Mutating a nanobody against a flavodoxin-like domain-containing protein

The target was a flavodoxin-like domain-containing protein from Candidatus Kryptonia.

Target sequence: MKILLAYFSFTGNTEKVSKLILKCLQESGINCDIFKIEPILKLKYLPWLFLSFIPGLPFPVKNLKLLNLGNYDAIILGSPKWSLSCPPVTYFIRFLKSERLKAKSSLRIFLFITYGGFGEDSYIQKLKKNLEECGFNVPIASKFKRSEIKDGKAIEGINKFCSEILLSLSPSHPNISKS

Starting nanobody, numbered sequentially rather than by an antibody scheme: QVQLVESGGGLVQAGGSLRLSCAVSGRITKRNVLGWFRQAPGKEREFVATILVIADGTLYADSVKGRFTISRDTAKNMVFLQMNSLKIEDTALYYCAVIRLQNWLNRLLDQPDNYWGQGTQVTVSS

A model of the two together, with the target as the first chain:
Amino acid sequence: MKILLAYFSFTGNTEKVSKLILKCLQESGINCDIFKIEPILKLKYLPWLFLSFIPGLPFPVKNLKLLNLGNYDAIILGSPKWSLSCPPVTYFIRFLKSERLKAKSSLRIFLFITYGGFGEDSYIQKLKKNLEECGFNVPIASKFKRSEIKDGKAIEGINKFCSEILLSLSPSHPNISKS
Amino acid sequence: QVQLVESGGGLVQAGGSLRLSCAVSGRITKRNVLGWFRQAPGKEREFVATILVIADGTLYADSVKGRFTISRDTAKNMVFLQMNSLKIEDTALYYCAVIRLQNWLNRLLDQPDNYWGQGTQVTVSS
Repeated sequence: MKILLAYFSFTGNTEKVSKLILKCLQESGINCDIFKIEPILKLKYLPWLFLSFIPGLPFPVKNLKLLNLGNYDAIILGSPKWSLSCPPVTYFIRFLKSERLKAKSSLRIFLFITYGGFGEDSYIQKLKKNLEECGFNVPIASKFKRSEIKDGKAIEGINKFCSEILLSLSPSHPNISKS
Repeated sequence: QVQLVESGGGLVQAGGSLRLSCAVSGRITKRNVLGWFRQAPGKEREFVATILVIADGTLYADSVKGRFTISRDTAKNMVFLQMNSLKIEDTALYYCAVIRLQNWLNRLLDQPDNYWGQGTQVTVSS
């Protein structure tokens, strides 16, 4: 069992959630690789804000050649919620689509977003639908409010998200001996 | 050593409700999955509902989702299964289990470090 934890973080909130998920996976004895989605250029707030209003705009990401999707049983994908899209995450999702034939047929993607304002429900459903249209199974998608990440109120919900992921990775019909 | 005693089974009409209880003696760790499994006559034992001790994440079989609820009482070391809207096809011997997380993830539920109760019968009549 090997999990890829991939995330993009601009203000550190998505990274903080990712670190808590990693701690939960490590406490559970799960082998996990981390891929920080890093744009090829570091843009400031205003350029990212402008680009985030262009639907479906990808922005190139470093080091994708280092990823072999065939190595993983699951991907946990973390993204901030931006206006219409998050361009580095859009690029990463297009990479996942282009590499789909190399992935295990049983590969599942677990999705989370970090958000500050409103519209988080429609935003995460759009991301989930996009991944499903690429042919991926997305069984669990969760949302974490940035104010609650900062004050620690999100810790219980983040740990529950990790717990549900771990349970869901078992097969539907486990081998059971008769008593 | 962990021992499990189920209770709360019985005869109930379709559409009814029943609450199963499982008393766990012994130590439960963060790397344990607690759960309910069932075996109908002539069928293999199947997963019903599980709860992971880490943060109480839950998982349900599709056939019971929305009707059954797993819960636990940490202080009393108990696991519960609330069964609502019971159907005839829910008739089975219901087992409580304490499973090591690594065995759960690897489909190794018959390992000696997993613990099973004797089962409690649930019979749903029309």

All structures and binding effects described here were predicted by computer, not measured at the bench.

1. There was reason to expect that Arg107Gly/Gln111Gly made binding stronger. In the binder's CDR3, Arg107 had rested against target Pro171, whereas Gly107 only grazed target Asn175. Position 111 had no stable contact either way. In CDR2, Ile54 gained packing on target Ser28 and Leu166 but lost its backbone hydrogen bond to target Ser163. A more flexible CDR3 may have let the binder settle differently, though neither glycine was tested alone. Both were carried forward.

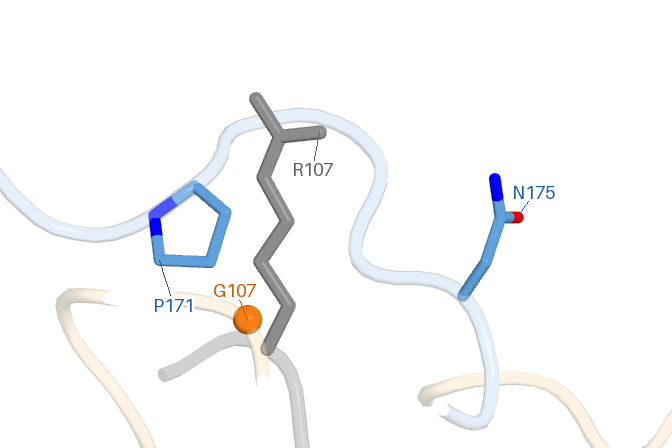
Arg107Gly, with the old side chain in gray, the new residue in orange, and target Pro171 and Asn175 in blue. These views use one predicted model apiece and draw its polar contacts as dashes; only those that persist from model to model count as bonds in the text.

2. Per the model, binding after Ala55Gly moved upward relative to the incumbent. In CDR2, Ala55 had packed against Ser163 and Leu167 on a target helix, while glycine merely brushed Ser163. Reduced contact did not explain a gain, but removing the methyl group may have eased crowding or backbone strain beside the helix. Gly55 was kept.

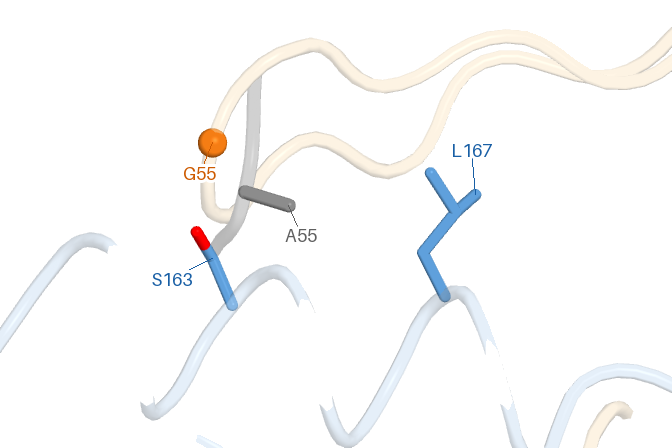
Ala55Gly beside target Ser163 and Leu167.

3. The binder was modified through Arg31Gly/Gln102Leu/Leu105Val, and its predicted affinity fell sharply. Arg31 in CDR1 had hydrogen-bonded to the backbone of target Gln26 and leaned on target Ser28, and glycine did neither. In CDR3, Val105 kept target Leu169 but no longer reached Met1 or Ile30, while position 102 stayed peripheral. Losing the arginine was a plausible cause, though not an isolated one.

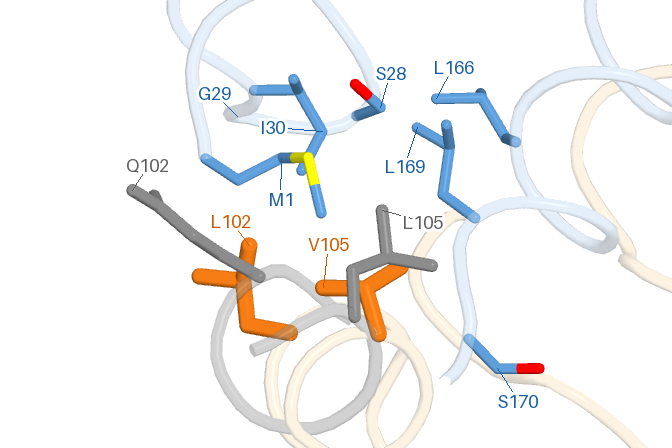
Leu105Val and Gln102Leu near target Met1, Ser28, Ile30 and Leu169.

4. For the Asn32Tyr/Gly55Ala/Gln102Glu variant, the computed result was a large loss of binding relative to the incumbent. Position 32 made no lasting contact before or after, Glu102 gave up glutamine's light touch on target Gly29, Ile30 and Asn31, and Ala55 packed against target Asn159. Alanine had already fared worse than glycine here, so it probably contributed, but the contacts did not account for the size of the drop.

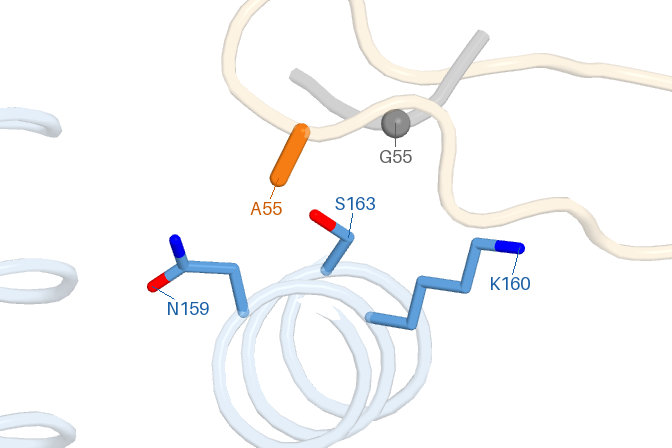
Gly55Ala with target Asn159, Lys160 and Ser163.

5. Introduced into this binder, Gln102Asn/Asp110Gly was predicted to be about neutral for binding. Asn102 remained a glancing contact. Asp110 had lain against target Ser177, and Gly110 instead formed a backbone-to-backbone hydrogen bond with target Lys178. Either the exchange was even or the target's tail mattered little. The incumbent stayed.

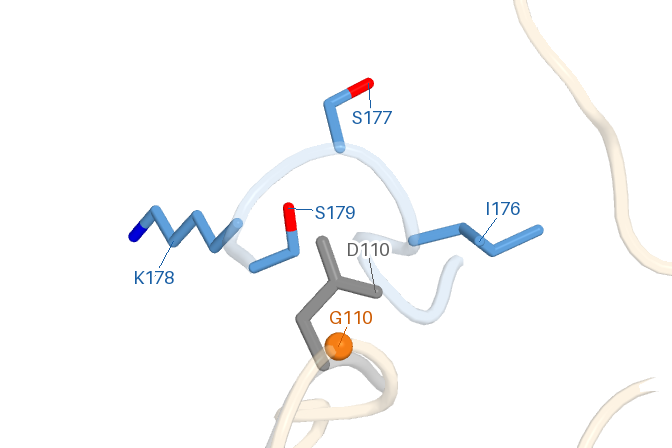
Asp110Gly alongside target Ile176, Ser177, Lys178 and Ser179.

6. There was reason to expect that Gly55Asp/Leu101Ile made binding much weaker. Asp55 gained a hydrogen bond and packing with target Ser163, and position 101 moved from target Ile30 to Ser28. Meanwhile, binder Leu52 lost target Leu166 and binder Leu59 lost target Leu167. The new polar contact apparently could not repay the lost hydrophobic packing, although either mutation could have been responsible.

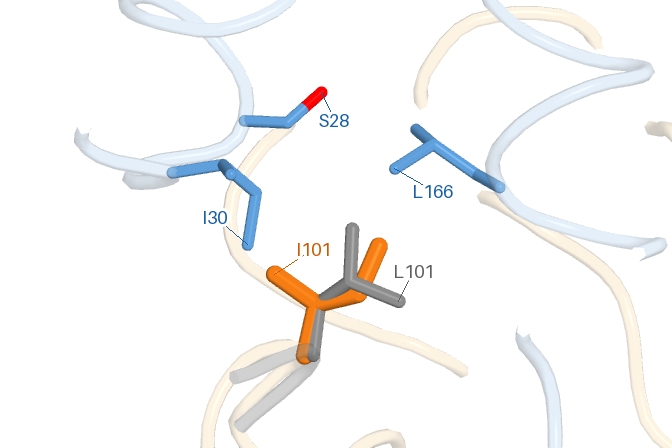
Leu101Ile among target Ser28, Ile30 and Leu166.

7. Modelled binding moved upward from the incumbent after Ile54Leu/Arg100Gln/Leu108Arg. Ile54 had sat against target Leu166. Leu54 instead reached Cys24, Glu27 and Ser28 on another target helix, while its backbone hydrogen-bonded to target Ser163. Leucine branches farther from the backbone than isoleucine, which may have helped it bridge the helices. Positions 100 and 108 had no persistent contacts before or after, but indirect effects could not be excluded. All three mutations were carried forward.

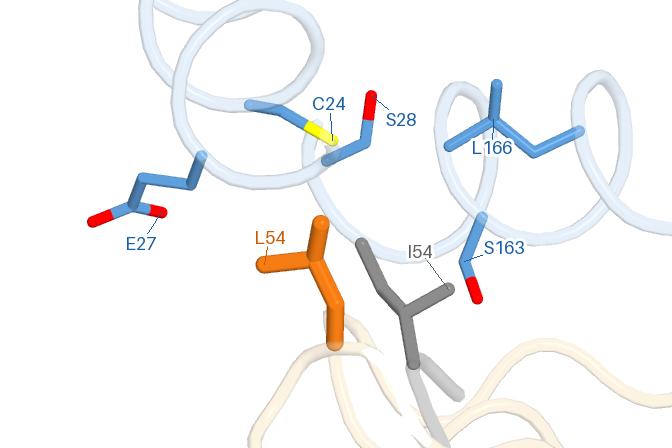
Ile54Leu with target Cys24, Glu27, Ser28, Ser163 and Leu166.

8. With Leu105Val alone, the binder's predicted affinity held roughly steady. Valine retained target Leu169 and traded target Ile30 for Met1, while binder Leu101 picked up target Leu166. This hydrophobic patch seemed to accept a smaller aliphatic residue, which pointed suspicion in variant 3 toward the other mutations, albeit on a different background. The incumbent kept Leu105.

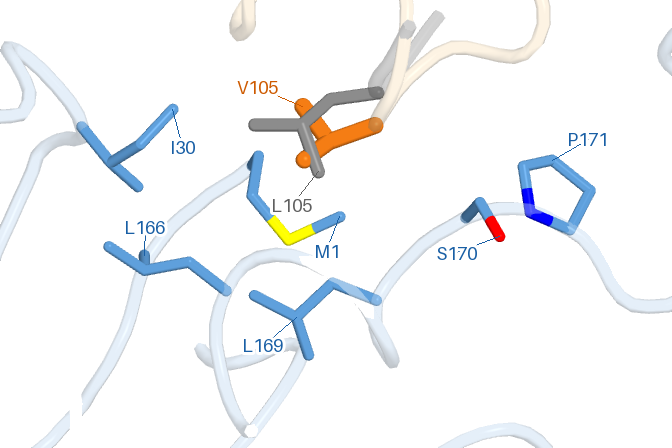
Leu105Val near target Met1, Ile30, Leu166 and Leu169.

9. Binding was computed for the Leu52Val/Gly57Leu/Thr58His variant, and the result was a heavy loss against the incumbent. Leu52 had covered target Ser163, Leu166 and Leu167, but the shorter valine scarcely reached Ser163. Leu57 replaced glycine's backbone hydrogen bond to target Ser163 with packing on target Lys160, Ser163 and Glu164, and position 58 stayed marginal. The binder also shifted on the target, suggesting that the original CDR2 contacts had helped set its position.

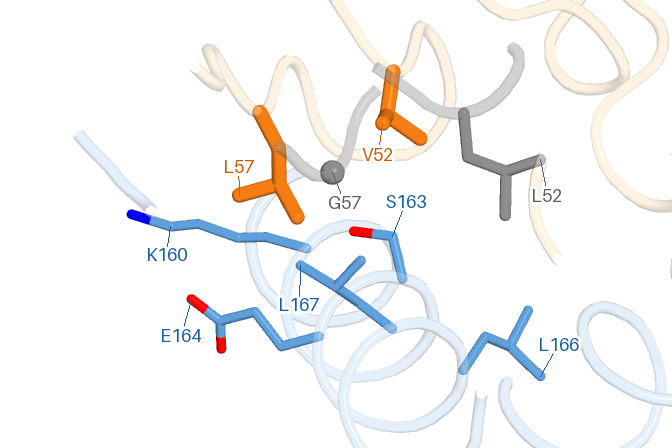
Gly57Leu and Leu52Val with target Lys160, Ser163, Glu164, Leu166 and Leu167.

10. Introduced into the incumbent, Leu54Pro/Asn106Gly was a predicted setback for binding. Pro54 lost the packing on target Cys24, Glu27 and Ser28, along with the backbone hydrogen bond to target Ser163. Position 106 skimmed target Pro171 either way. Proline has little reach, restricts the backbone and lacks an amide hydrogen, making it the likelier cause. A new salt bridge from binder Arg31 to target Glu27 evidently did not compensate.

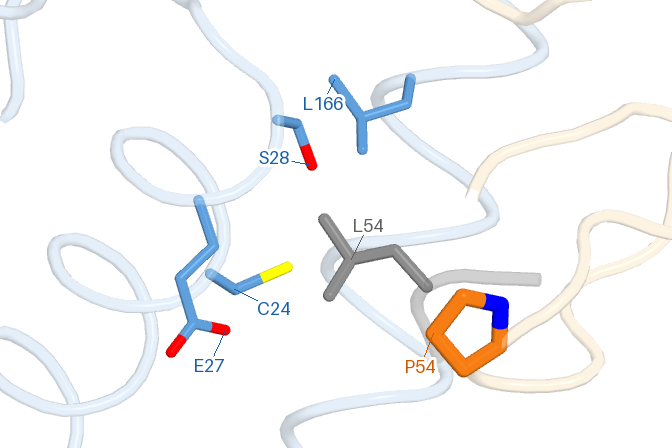
Leu54Pro beside target Cys24, Glu27, Ser28 and Leu166.

11. Leu54Ile/Gly55Ala was expected to make binding far weaker. Ile54 held only target Ser28, giving up Cys24, Glu27 and the hydrogen bond to Ser163. Ala55 pressed on target Ser163 and Leu167, while binder Leu52 lost the former and binder Val33 the latter. Because Gln100 and Arg108 were still present, this double reversion supported the importance of the Leu54 and Gly55 pair without separating their shares.

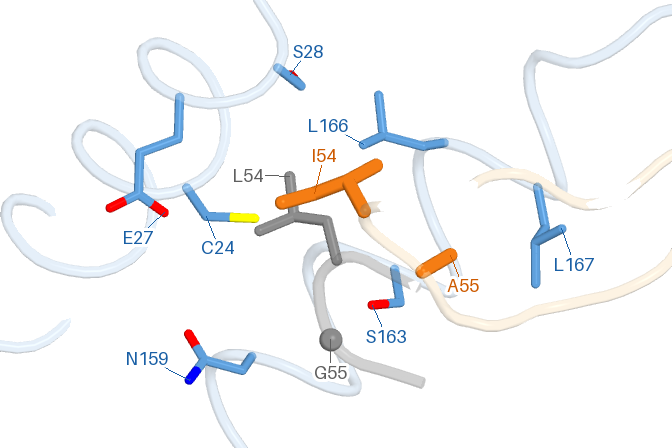
Leu54Ile and Gly55Ala near target Cys24, Glu27, Ser28, Ser163 and Leu167.

12. Per the model, binding after Arg31Trp/Leu105Thr moved steeply downward. Arg31 had hydrogen-bonded to the backbone of target Glu27 and packed against target Ser28, whereas Trp31 lay on target Cys24 and Asn159. Thr105 left target Ile30 and Leu169 to pack on target Leu166 and hydrogen-bond to its backbone, and the whole binder shifted. A bulky ring replacing a flexible hydrogen-bond donor, or a hydroxyl entering a hydrophobic patch, could each have been costly.

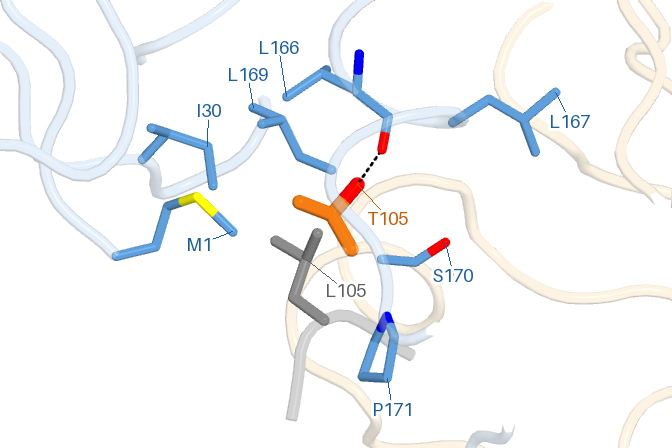
Leu105Thr with target Ile30, Leu166, Leu167 and Leu169.

13. The binder was modified through Thr50Leu, and its computed affinity fell a long way. Both side chains only grazed target Leu167, so the damage appeared indirect. Binder Val33 lost target Leu167, binder Leu52 lost target Leu166, and binder Arg31 lost its hydrogen bond to target Glu27. The larger leucine may have displaced neighboring binder residues.

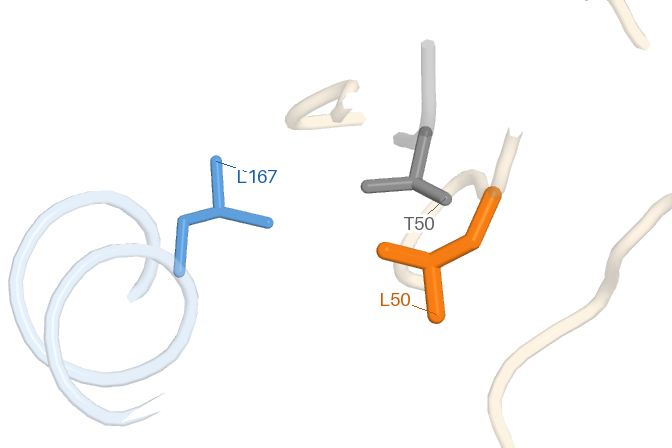
Thr50Leu next to target Leu167.

14. For Ile51Leu/Leu52Ile/Leu105Tyr, the predicted result was a large loss of binding relative to the incumbent. The contacts offered little explanation. Position 51 stayed marginal, Ile52 kept leucine's partners, and Tyr105 added target Leu166 to Ile30 and Leu169. A backbone hydrogen bond to target Ser163 passed from binder Leu54 to Gly55. Altered branching or aromatic bulk may have fitted the same surface less comfortably.

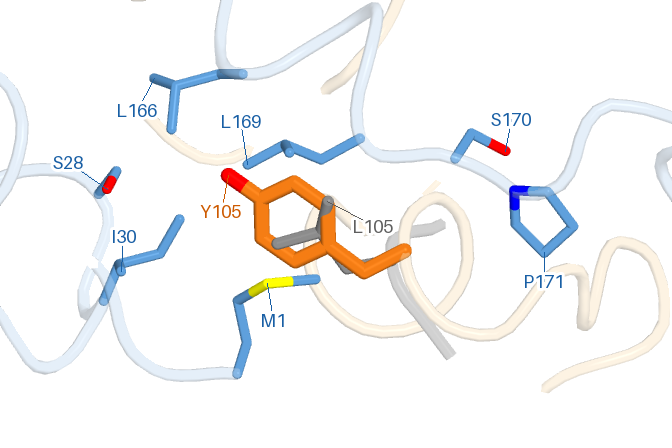
Leu105Tyr among target Met1, Ile30, Leu166 and Leu169.

15. Introduced into this binder, Gly57Ser/Trp104Asn was a major setback for modelled binding. Gly57 had made a backbone hydrogen bond to target Ser163, and Trp104 had both packed against and hydrogen-bonded to target Leu167 and Ser170. The variant could not be placed reliably on the target, so its contacts were unknown. Losing the broad indole ring was a plausible cause, but so was adding a side chain at position 57.

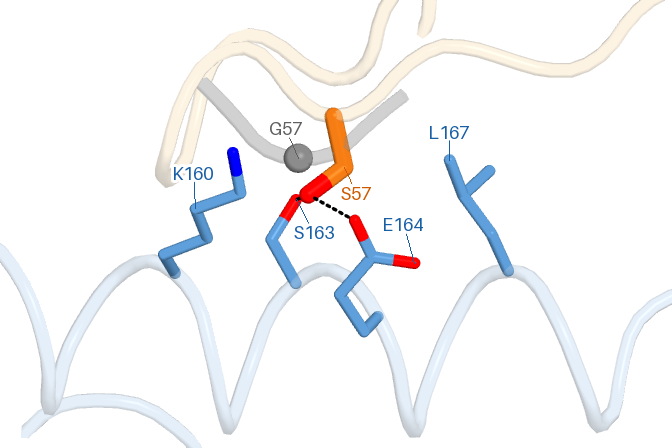
Gly57Ser with target Lys160, Ser163, Glu164 and Leu167.

16. There was reason to expect much weaker binding from Leu54Pro/Asp56Tyr. Proline again surrendered target Cys24, Glu27 and Ser28 and the hydrogen bond to Ser163. Tyr56, like the aspartate, made only faint contact with target Lys160 and Ser163. The drop was larger than in variant 10, perhaps because a negative charge near that lysine had been useful, although no salt bridge was seen.

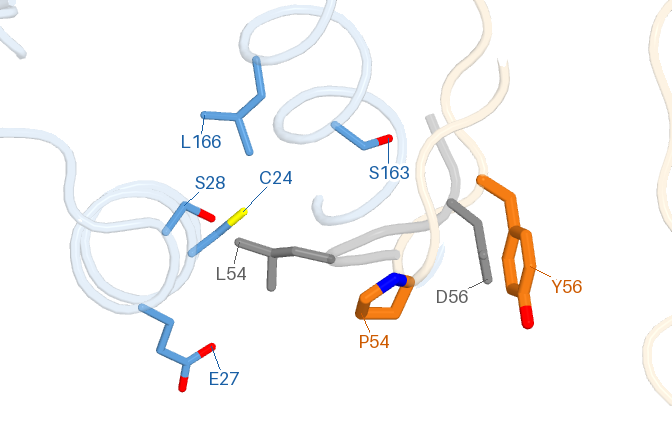
Leu54Pro and Asp56Tyr near target Cys24, Glu27, Ser28 and Ser163.

17. After Leu52Phe, modelled binding moved far below the incumbent's. Phenylalanine kept target Leu166 and Leu167 but lost Ser163. Binder Val33 also came off target Leu167, and binder Arg31 and Leu54 lost their hold on target Glu27. This single mutation suggested that hydrophobicity alone was insufficient at position 52, where the ring probably pushed neighboring contacts out of register.

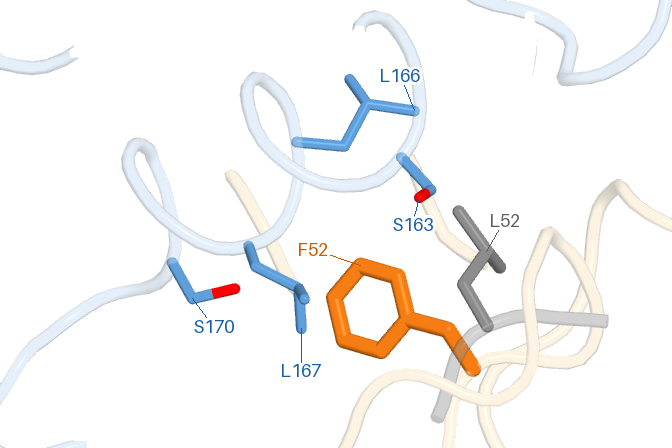
Leu52Phe beside target Ser163, Leu166, Leu167 and Ser170.

The best design overall was variant 7, carrying Ile54Leu/Ala55Gly/Arg100Gln/Arg107Gly/Leu108Arg/Gln111Gly. It was predicted to bind far better than the starting nanobody, with a confidently modelled interface.

Final sequence: QVQLVESGGGLVQAGGSLRLSCAVSGRITKRNVLGWFRQAPGKEREFVATILVLGDGTLYADSVKGRFTISRDTAKNMVFLQMNSLKIEDTALYYCAVIQLQNWLNGRLDGPDNYWGQGTQVTVSS

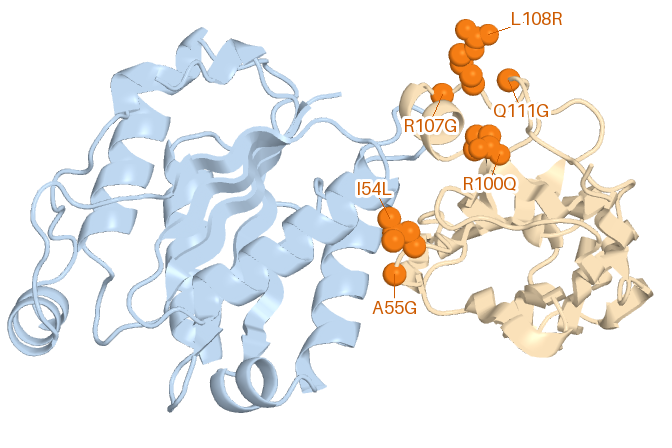
The final complex, with the target in pale blue, the binder in pale orange, and side chains that differ from the start as orange spheres.

The predictions favored a binder that laid well-fitted aliphatic side chains across the target helices bearing Cys24 to Ser28 and Ser163 to Leu169. In CDR2, that meant Leu52 over target Ser163, Leu166 and Leu167, Leu54 reaching target Cys24, Glu27 and Ser28, and glycine at position 55. The backbones of binder Leu54 and Gly57 hydrogen-bonded to target Ser163, while binder Val33 and Leu59 covered target Leu167.

Around that core, the favored binder had Lys30 in a salt bridge with target Glu27, Arg31 bonded to the same residue's backbone, and Trp104 on target Leu167 and Ser170. Binder position 105 accepted leucine or valine against target Leu169, and glycines at binder positions 107 and 111 were favored as a pair.

The clearest things to avoid, according to the predictions, were leucine at binder position 50, phenylalanine at 52 and alanine at 55, each a larger residue compared on its own. Proline at 54, valine or isoleucine at 52, threonine or tyrosine at 105, and replacements for Arg31, Gly57 or Trp104 were also disfavored, though only in combination with other mutations.